The target is a YlxR domain-containing protein from Nocardiaceae. Its site spans a strand-and-loop region and a neighboring helix, and the binder is an antibody Fv.

Target sequence: MAAVEWTQAQHEPPVSTRSVRVEVPPSGPVRTCVGCRKRELAADLLRVVAHSSDEGGVAIVPDPRHRLPGRGAWLHPVQACLSTAERRRAFGRALRVSGKLDISALEHYIENRHEHS

Starting design: VH: EVQLVQSGAEVKKPGSSVKVSCKASGGTFINGGYSWVRQAPGQGLEWMGGIIPVLGLTNYAQKFQGRVTITADESTSTAYMELSSLRSEDTAVYYCARANDFSTFVILSWGQGTLVTVSS VL: NFMLTQPHSVSESPGKTVTISCTRSSGSIRDGGLYWYQQRPGSAPTTVIYRGSNRPSGVPDRFSGSIDSSSNSASLTISGLKTEDEADYYCQSFDRKRLVVVFGGGTKLTVL

Modelled complex:
């Protein structure tokens, strides 16, 4: 293999050929947003988990550092995807939990991240 | 059983800031919920805000929004509350409190309190 | 926005029973949990009731909590009163919509 064959990685080609370099494969795992159902890098989504409280209720909580045990679901951290996931009852199906789900912590987390937009 | 030890009493001038620390021991720091509650002399308990480090979640009472900052340092198992633009009515004992259930701010452990006196 | 209203003070003799009420102004008393704290003079608060009726380890069973949905209120009942029970008592709930903690105004219990 001649190194000459690929020294062009250092070249600055015309704008149209530079789009080839923009097509670098995604790095990292790909997940589906439970709201909009689009596939994204996991780094661009929020992991959420079900948490059973001492009261016997189930809360859906953000897991931004991937530290919480159990089954996870993935969501764009935006109100539109949260609302769609609620309307479709997607959290219960994805996390295999039933009953009334408390999304207050998740809703607050998303609201705080978008206060400036 | 989680124990909470707060920093010592402080005397401050109006317009300055104070930062109170709360070191937790005897549990898993990051899984707790941490609240700050103050009590002016002869008055009741007033919630200022809280943090749930594992969830990346903070919230503040509206009265203190813009003046209070609550943070946590996992490496030292310490929560902090900073109150800025101090006034004489901020004179109070400041308590940290911990909830075992990180999905709510349910208080089960209290620190010893930190007296902050604001005077000219 | 809701408030929790407590009587300012109550008093009773040693050995008797006292009840301290906590009334929620709007929304259900069953929402957001209900908690009771004891604060002796010069001391930090301690938790005596959580989630309506549960006692932490070390709290005597003469402390009990209850919820009354019809009056939208909670009660802390202390039976067999002792002089050491003389303290301020606070109820607390959680506002789930705003994610804020709400305290009652406090009740001074005097044991005569």
């Amino acid at each position: 293999m001649a190194a000459v064959e690929w020294t062009q990685a250092q070249h600055e080609p015309p704008v149209s050929t530079r789009s080839v370099r923009v097509e670098v494969p995604p790095s990292g795992p790909v997940r589906t947003c439970v709201g909009c159902r689009k596939r994204e890098l996991a780094a661009d989504l929020l992991r959420v988990v079900a948490h059973s409280s001492d009261e016997g209720g189930v809360a859906i909580v953000p897991d931004p550092r991937h530290r919480l045990p159990g089954r996870g679901a993935w969501l764009h951290p935006v109100q539109a995807c949260l609302s769609t996931a609620e309307r479709r009852r997607a959290f219960g199906r994805a996390l295999r939990v039933s009953g009334k789900l408390d999304i207050s912590a998740l809703e607050h987390y998303i609201e705080n991240r978008h206060e400036h937009s | 059983e989680v124990q909470l030890v707060q920093s010592g009493a402080e005397v401050k001038k109006p317009g300055s800031s104070v930062k109170v620390s709360c070191k937790a021991s005897g549990g898993t720091f990051i899984n707790g919920g941490y609240s700050w509650v103050r009590q002016a002399p002869g008055q009741g308990l007033e919630w200022m805000g809280g943090i749930i480090p594992v969830l990346g979640l903070t919230n503040y009472a509206q009265k203190f929004q813009g003046r209070v900052t609550i943070t946590a340092d996992e490496s030292t198992s310490t929560a902090y509350m900073e109150l800025s633009s101090l006034r004489s009515e901020d004179t109070a004992v400041y308590y940290c409190a911990r909830a075992n259930d990180f999905s709510t701010f349910v208080i089960l452990s209290w620190g010893q309190g930190t007296l902050v006196t604001v005077s000219s | 926005n809701f408030m929790l209203t407590q009587p300012h003070s109550v008093s009773e003799s040693p050995g008797k029973t006292v009840t301290i009420s906590c009334t929620r102004s709007s929304g259900s008393i069953r929402d957001g949990g209900l908690y009771w704290y004891q604060q002796r003079p010069g001391s930090a608060p301690t938790t005596v009731i959580y989630r309506g009726s549960n006692r932490p380890s070390g709290v005597p069973d003469r402390f009990s909590g209850s919820i009354d949905s019809s009056s939208n209120s909670a009660s802390l009942t202390i039976s067999g009163l002792k002089t050491e029970d003389e303290a301020d008592y606070y109820c607390q709930s959680f506002d789930r919509k705003r994610l804020v903690v709400v305290f009652g105004g406090g009740t001074k219990l005097t044991v005569l």

Numbering runs sequentially along each chain, and residues without a heavy-chain or light-chain label belong to the target. All structures and binding outcomes here are computed predictions, with no experiment behind them. Each trial is compared with the baseline, the best design so far.

## Trial 1: heavy-chain G56->W

Problem: Heavy-chain G56, in CDR-H2, only grazes P64 and Y109. What does a bulky tryptophan do here?

Solution: Predicted affinity is about the same, and the baseline stays. The tryptophan rests against P64 and R65, and the backbone of heavy-chain P53 gains a hydrogen bond to R65. These added contacts bring no clear benefit.

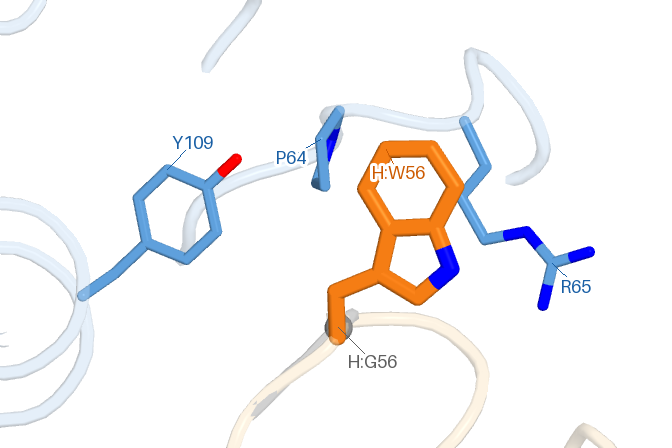
Heavy-chain G56->W beside P64, R65 and Y109, with the old residue gray, the new one orange and target residues blue. These views use one predicted model apiece and draw its polar contacts as dashes; some don't hold up in repeat predictions, and the text doesn't count them.

## Trial 2: heavy-chain F102->L

Problem: Heavy-chain F102, in CDR-H3, lies against H51 and L68. How does a smaller, nonaromatic leucine compare?

Solution: The calculation has no real preference, so phenylalanine stays. Leucine keeps H51 but loses L68, and heavy-chain S103 slips off H51. A smaller hydrophobic group appears adequate.

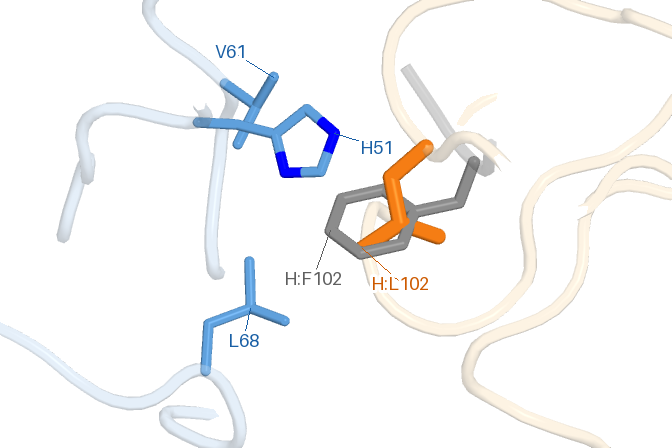
Heavy-chain F102->L with H51, V61 and L68.

## Trial 3: heavy-chain G56->E

Problem: Heavy-chain G56 still sits at the fringe of P64 and Y109. What happens with a negatively charged glutamate?

Solution: Predicted affinity is far higher, and this becomes the baseline. Glutamate lies against P64 and R65 and forms a salt bridge with R65, while heavy-chain D101 gains a hydrogen bond to S53. Tryptophan reaches the same two loop residues without benefit, so charge pairing probably makes the difference.

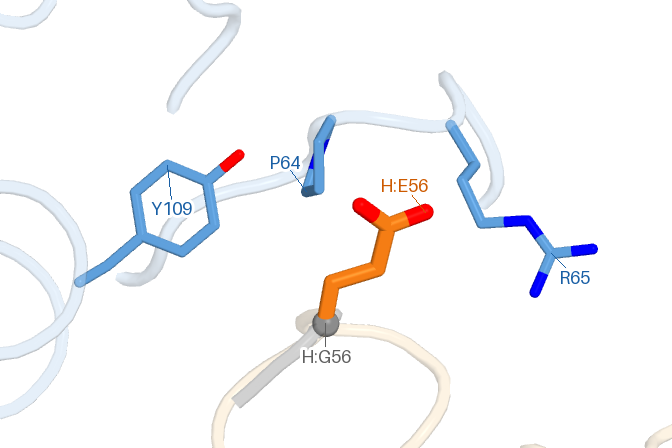
Heavy-chain G56->E with P64, R65 and Y109.

## Trial 4: heavy-chain V54->L

Problem: Heavy-chain V54, in CDR-H2, contacts L68. What comes of lengthening it to leucine?

Solution: The change is disfavored by the calculation and is dropped. Leucine touches R67 as well as L68, and light-chain R96 gains a salt bridge with E55. However, heavy-chain D101 loses its hydrogen bonds to S53 and the D54 backbone, along with its packing against D54. The extra bulk may shift the antibody at the expense of CDR-H3.

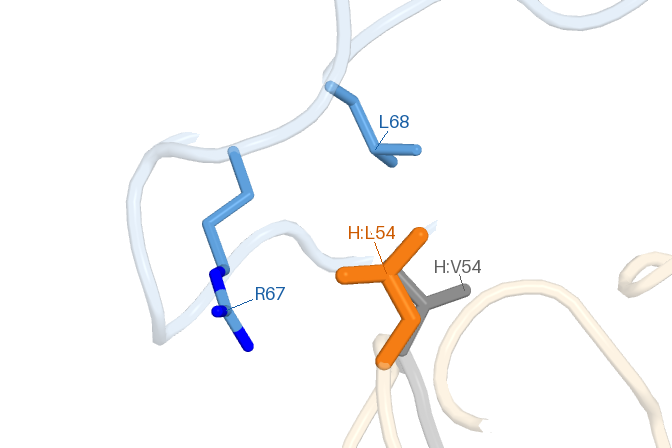
Heavy-chain V54->L with R67 and L68.

## Trial 5: light-chain G33->R

Problem: Light-chain G33, in CDR-L1, just brushes E55. How does a positive arginine fare near this acidic residue?

Solution: Predicted affinity is far lower, so glycine stays. Arginine presses against E55 without forming a salt bridge, and heavy-chain D101 loses its hydrogen bonds to H51, S53 and the D54 backbone. The long side chain seems to disturb a polar network worth more than the contact it adds.

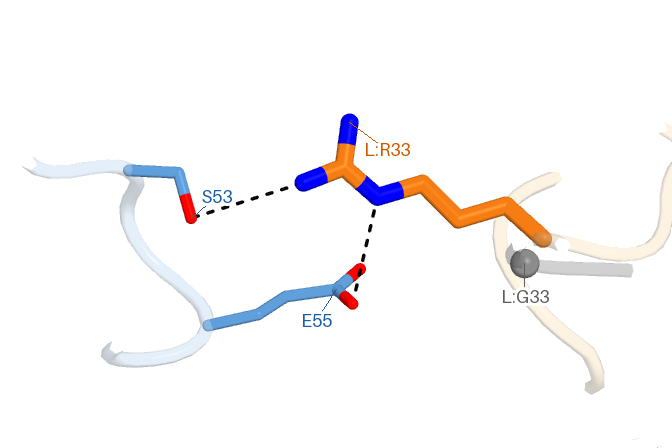
Light-chain G33->R with S53 and E55.

## Trial 6: heavy-chain F102->Q

Problem: The ring of heavy-chain F102 meets H51 and L68. What if polar glutamine takes its place?

Solution: The calculation strongly disfavors it, and the baseline holds. Glutamine makes only faint contact with either residue. Since leucine is tolerated in the starting design, the likely requirement is hydrophobic character more than an aromatic ring. A new hydrogen bond from light-chain R51 to the D54 backbone does not compensate.

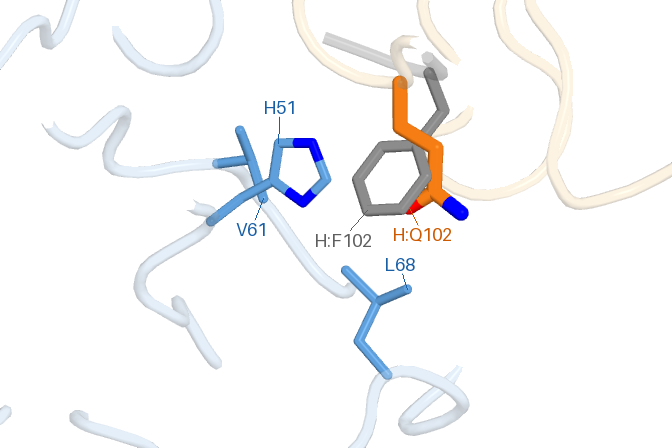
Heavy-chain F102->Q with H51, V61 and L68.

## Trial 7: heavy-chain E56->F

Problem: Heavy-chain E56 lies against P64 and R65 and pairs with the latter's charge. How does phenylalanine compare?

Solution: Predicted affinity is much lower, and glutamate is kept. The ring contacts both residues, but the salt bridge disappears, as do hydrogen bonds from the heavy-chain T58 backbone to N112 and from heavy-chain D101 to S53. Together with the tryptophan result, this suggests that aromatic packing cannot replace a negative charge here.

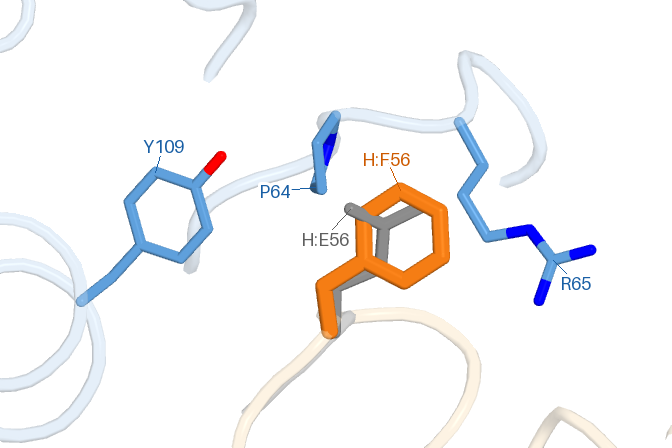
Heavy-chain E56->F with P64, R65 and Y109.

## Trial 8: light-chain R96->S

Problem: In the baseline, light-chain R96 of CDR-L3 rests against D102 and forms a salt bridge with it. What does a short, neutral serine do?

Solution: This change is strongly disfavored by the calculation, so arginine stays. Serine scarcely reaches D102 and S104. Light-chain L99 also loses contact with S104, and heavy-chain D101 loses its bond to S53. Arginine's length and charge both probably matter.

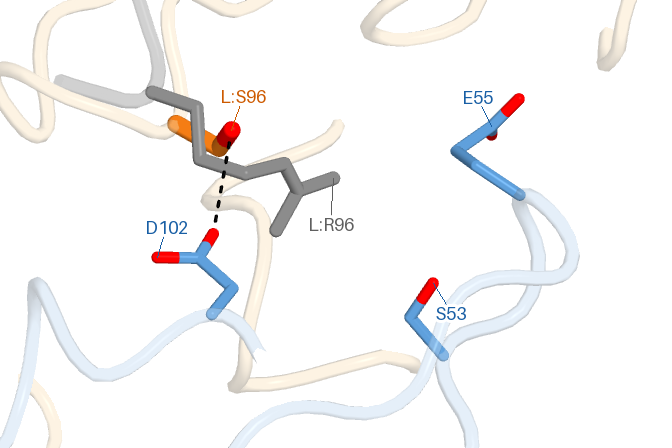
Light-chain R96->S with S53, E55 and D102.

## Trial 9: light-chain L99->F

Problem: Light-chain L99, in CDR-L3, sits on the target helix at S104, A105 and H108. What follows from a larger, aromatic side chain?

Solution: Predicted affinity is higher, and the change joins the baseline. Phenylalanine touches the same three residues. Elsewhere, light-chain R51 gains a hydrogen bond to the D54 backbone, while heavy-chain E74 loses a salt bridge with R65. The flat ring may cover the helix more snugly, though the contacts alone do not explain the gain.

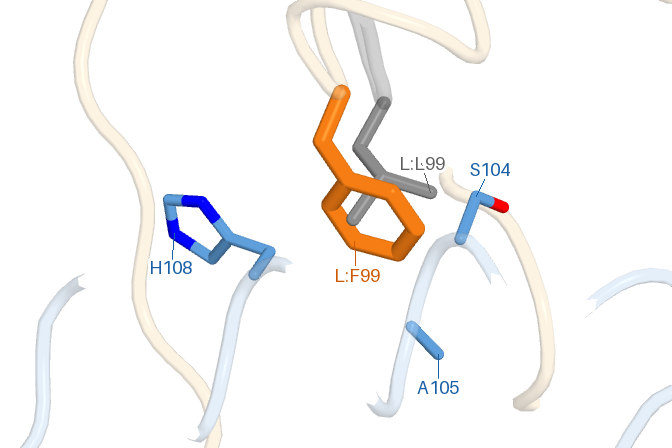
Light-chain L99->F with S104, A105 and H108.

## Trial 10: light-chain R96->S

Problem: Light-chain R96 still pairs with D102. How does serine fare now that light-chain F99 shares its loop?

Solution: Predicted affinity is lower, and arginine again stays. Serine only skims S104 and H108, and heavy-chain N59 loses its hydrogen bond and packing with H108. A penalty in both backgrounds supports a role for the D102 salt bridge.

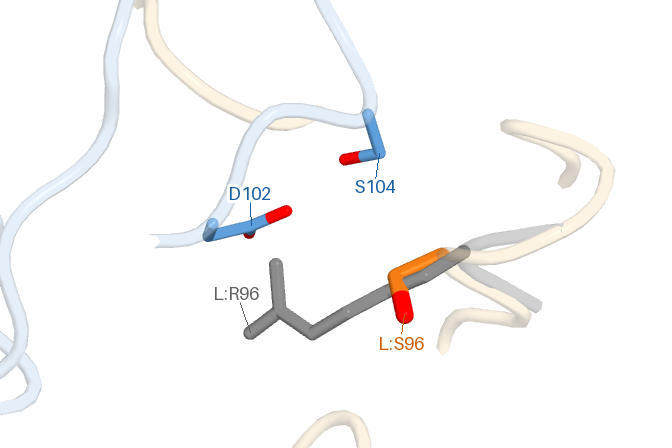
Light-chain R96->S with D102 and S104.

## Trial 11: heavy-chain V106->N

Problem: Heavy-chain V106, in CDR-H3, makes marginal contact with E55. What happens with asparagine, similar in size but polar?

Solution: The calculation favors it, making this the new baseline. Asparagine hydrogen-bonds to E55, and its amide plausibly suits that carboxylate better than valine's methyl groups do. Heavy-chain S103 also bonds to S53, light-chain R51 forms a salt bridge with D54, and the light-chain K97 backbone bonds to H108, although heavy-chain N59 lets go of H108.

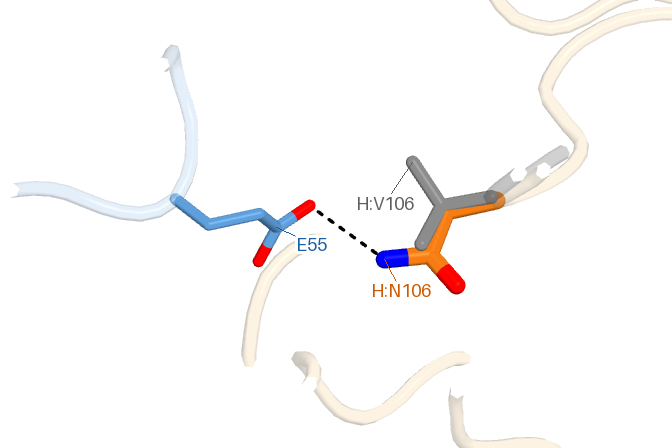
Heavy-chain V106->N with E55.

## Trial 12: heavy-chain D101->E

Problem: Heavy-chain D101, in CDR-H3, nestles against S53 and D54 and hydrogen-bonds to H51, S53 and the D54 backbone, close to D54's like charge. What does one extra methylene do?

Solution: Predicted affinity is far lower, so aspartate stays. Glutamate loses those bonds and hardly touches H51 and S53. Heavy-chain S103, light-chain Y35 and light-chain K97 also lose contacts, which new bonds from heavy-chain T58 and heavy-chain N59 to H108 do not offset. With charge unchanged, the likely cause is geometry.

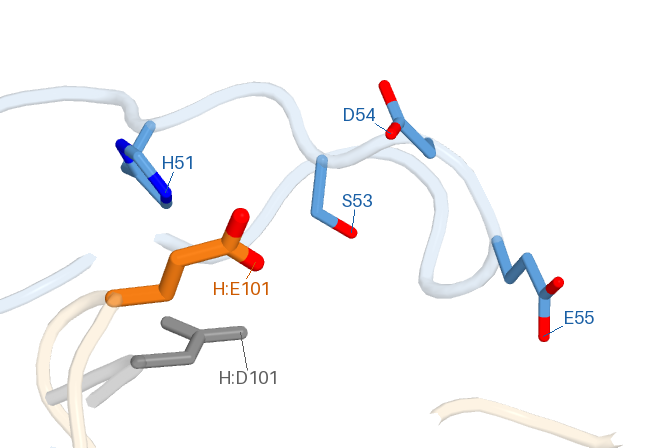
Heavy-chain D101->E with H51, S53, D54 and E55.

## Trial 13: light-chain K97->Q

Problem: Light-chain K97, in CDR-L3, hydrogen-bonds to H108 through its backbone. What is the effect of neutral glutamine?

Solution: Predicted affinity is essentially unchanged, and the baseline stays. Glutamine has no consistent contact with the target, suggesting that neither the backbone bond nor the charge contributes much.

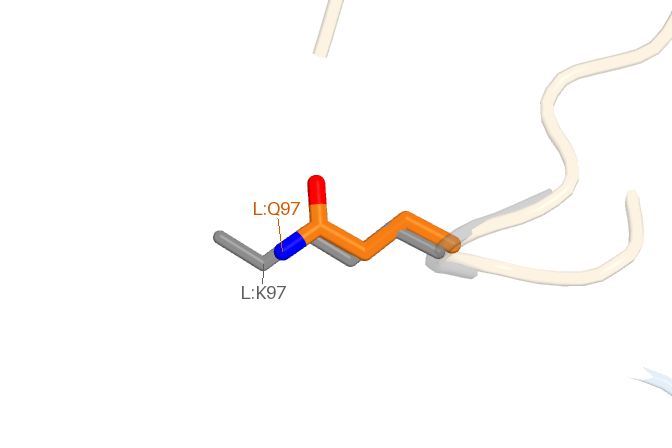
Light-chain K97->Q, with no target residue near enough to draw.

## Trial 14: light-chain R98->M

Problem: Light-chain R98, also in CDR-L3, lightly brushes H108. How does uncharged methionine compare?

Solution: The calculation rates the two about equally, and arginine remains. Methionine touches H108 just as faintly, so this position appears peripheral.

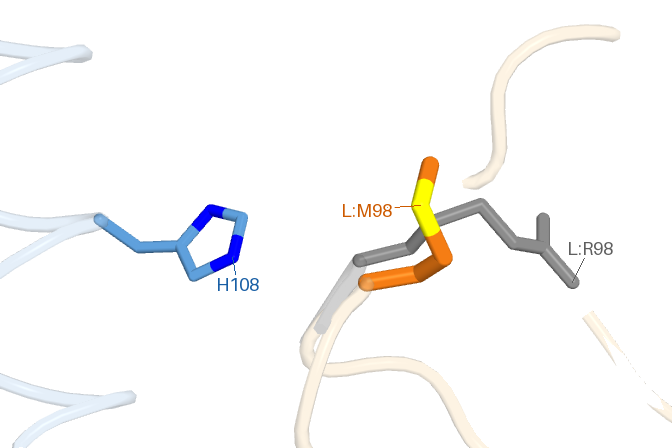
Light-chain R98->M with H108.

## Trial 15: light-chain G33->A

Problem: Light-chain G33 lies just within reach of E55. What does adding a single methyl group do?

Solution: Predicted affinity holds level, and glycine is retained. Alanine contacts E55 and light-chain R96 gains a salt bridge to it, but light-chain Y35 loses its hold on E55 and heavy-chain S103 loses its bond to S53. The gains and losses seem to cancel.

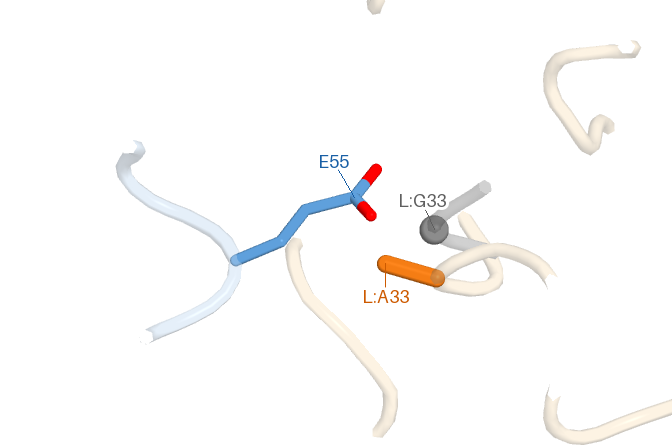
Light-chain G33->A with E55.

## What this target wants

The best design in the series is heavy-chain G56->E + light-chain L99->F + heavy-chain V106->N. Its predicted affinity is far higher than that of the start, and its interface is modelled with confidence.

Final design: VH: EVQLVQSGAEVKKPGSSVKVSCKASGGTFINGGYSWVRQAPGQGLEWMGGIIPVLELTNYAQKFQGRVTITADESTSTAYMELSSLRSEDTAVYYCARANDFSTFNILSWGQGTLVTVSS VL: NFMLTQPHSVSESPGKTVTISCTRSSGSIRDGGLYWYQQRPGSAPTTVIYRGSNRPSGVPDRFSGSIDSSSNSASLTISGLKTEDEADYYCQSFDRKRFVVVFGGGTKLTVL

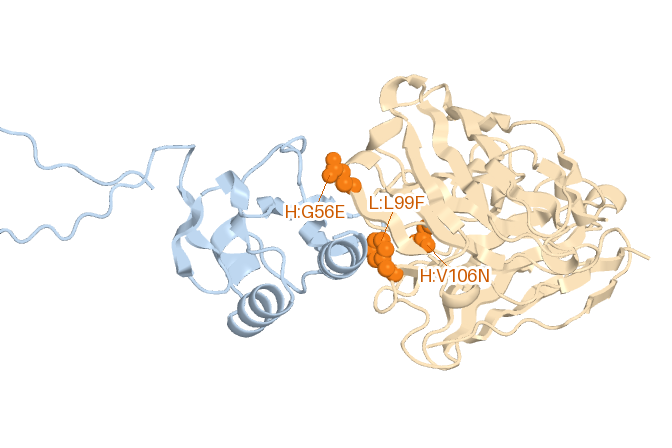
The final complex, with the target pale blue, the binder pale orange and side chains that differ from the start as orange spheres.

The predictions favor opposite charges placed where they can pair: heavy-chain E56 with R65, and light-chain R96 with D102. Along H51 to E55, they favor short hydrogen-bonding side chains, namely aspartate at heavy-chain 101 and asparagine at heavy-chain 106. They also favor a hydrophobic residue at heavy-chain 102, beside H51 and L68, and phenylalanine over leucine at light-chain 99, on the helix.

The calculation tolerates the changes tried at light-chain 97 and 98. It disfavors removing either charge pair, putting polar glutamine at heavy-chain 102, lengthening heavy-chain 54 or 101, and placing bulky arginine at light-chain 33. Those last three changes all cost hydrogen bonds at heavy-chain 101, so any added contact is best weighed against what it disturbs there.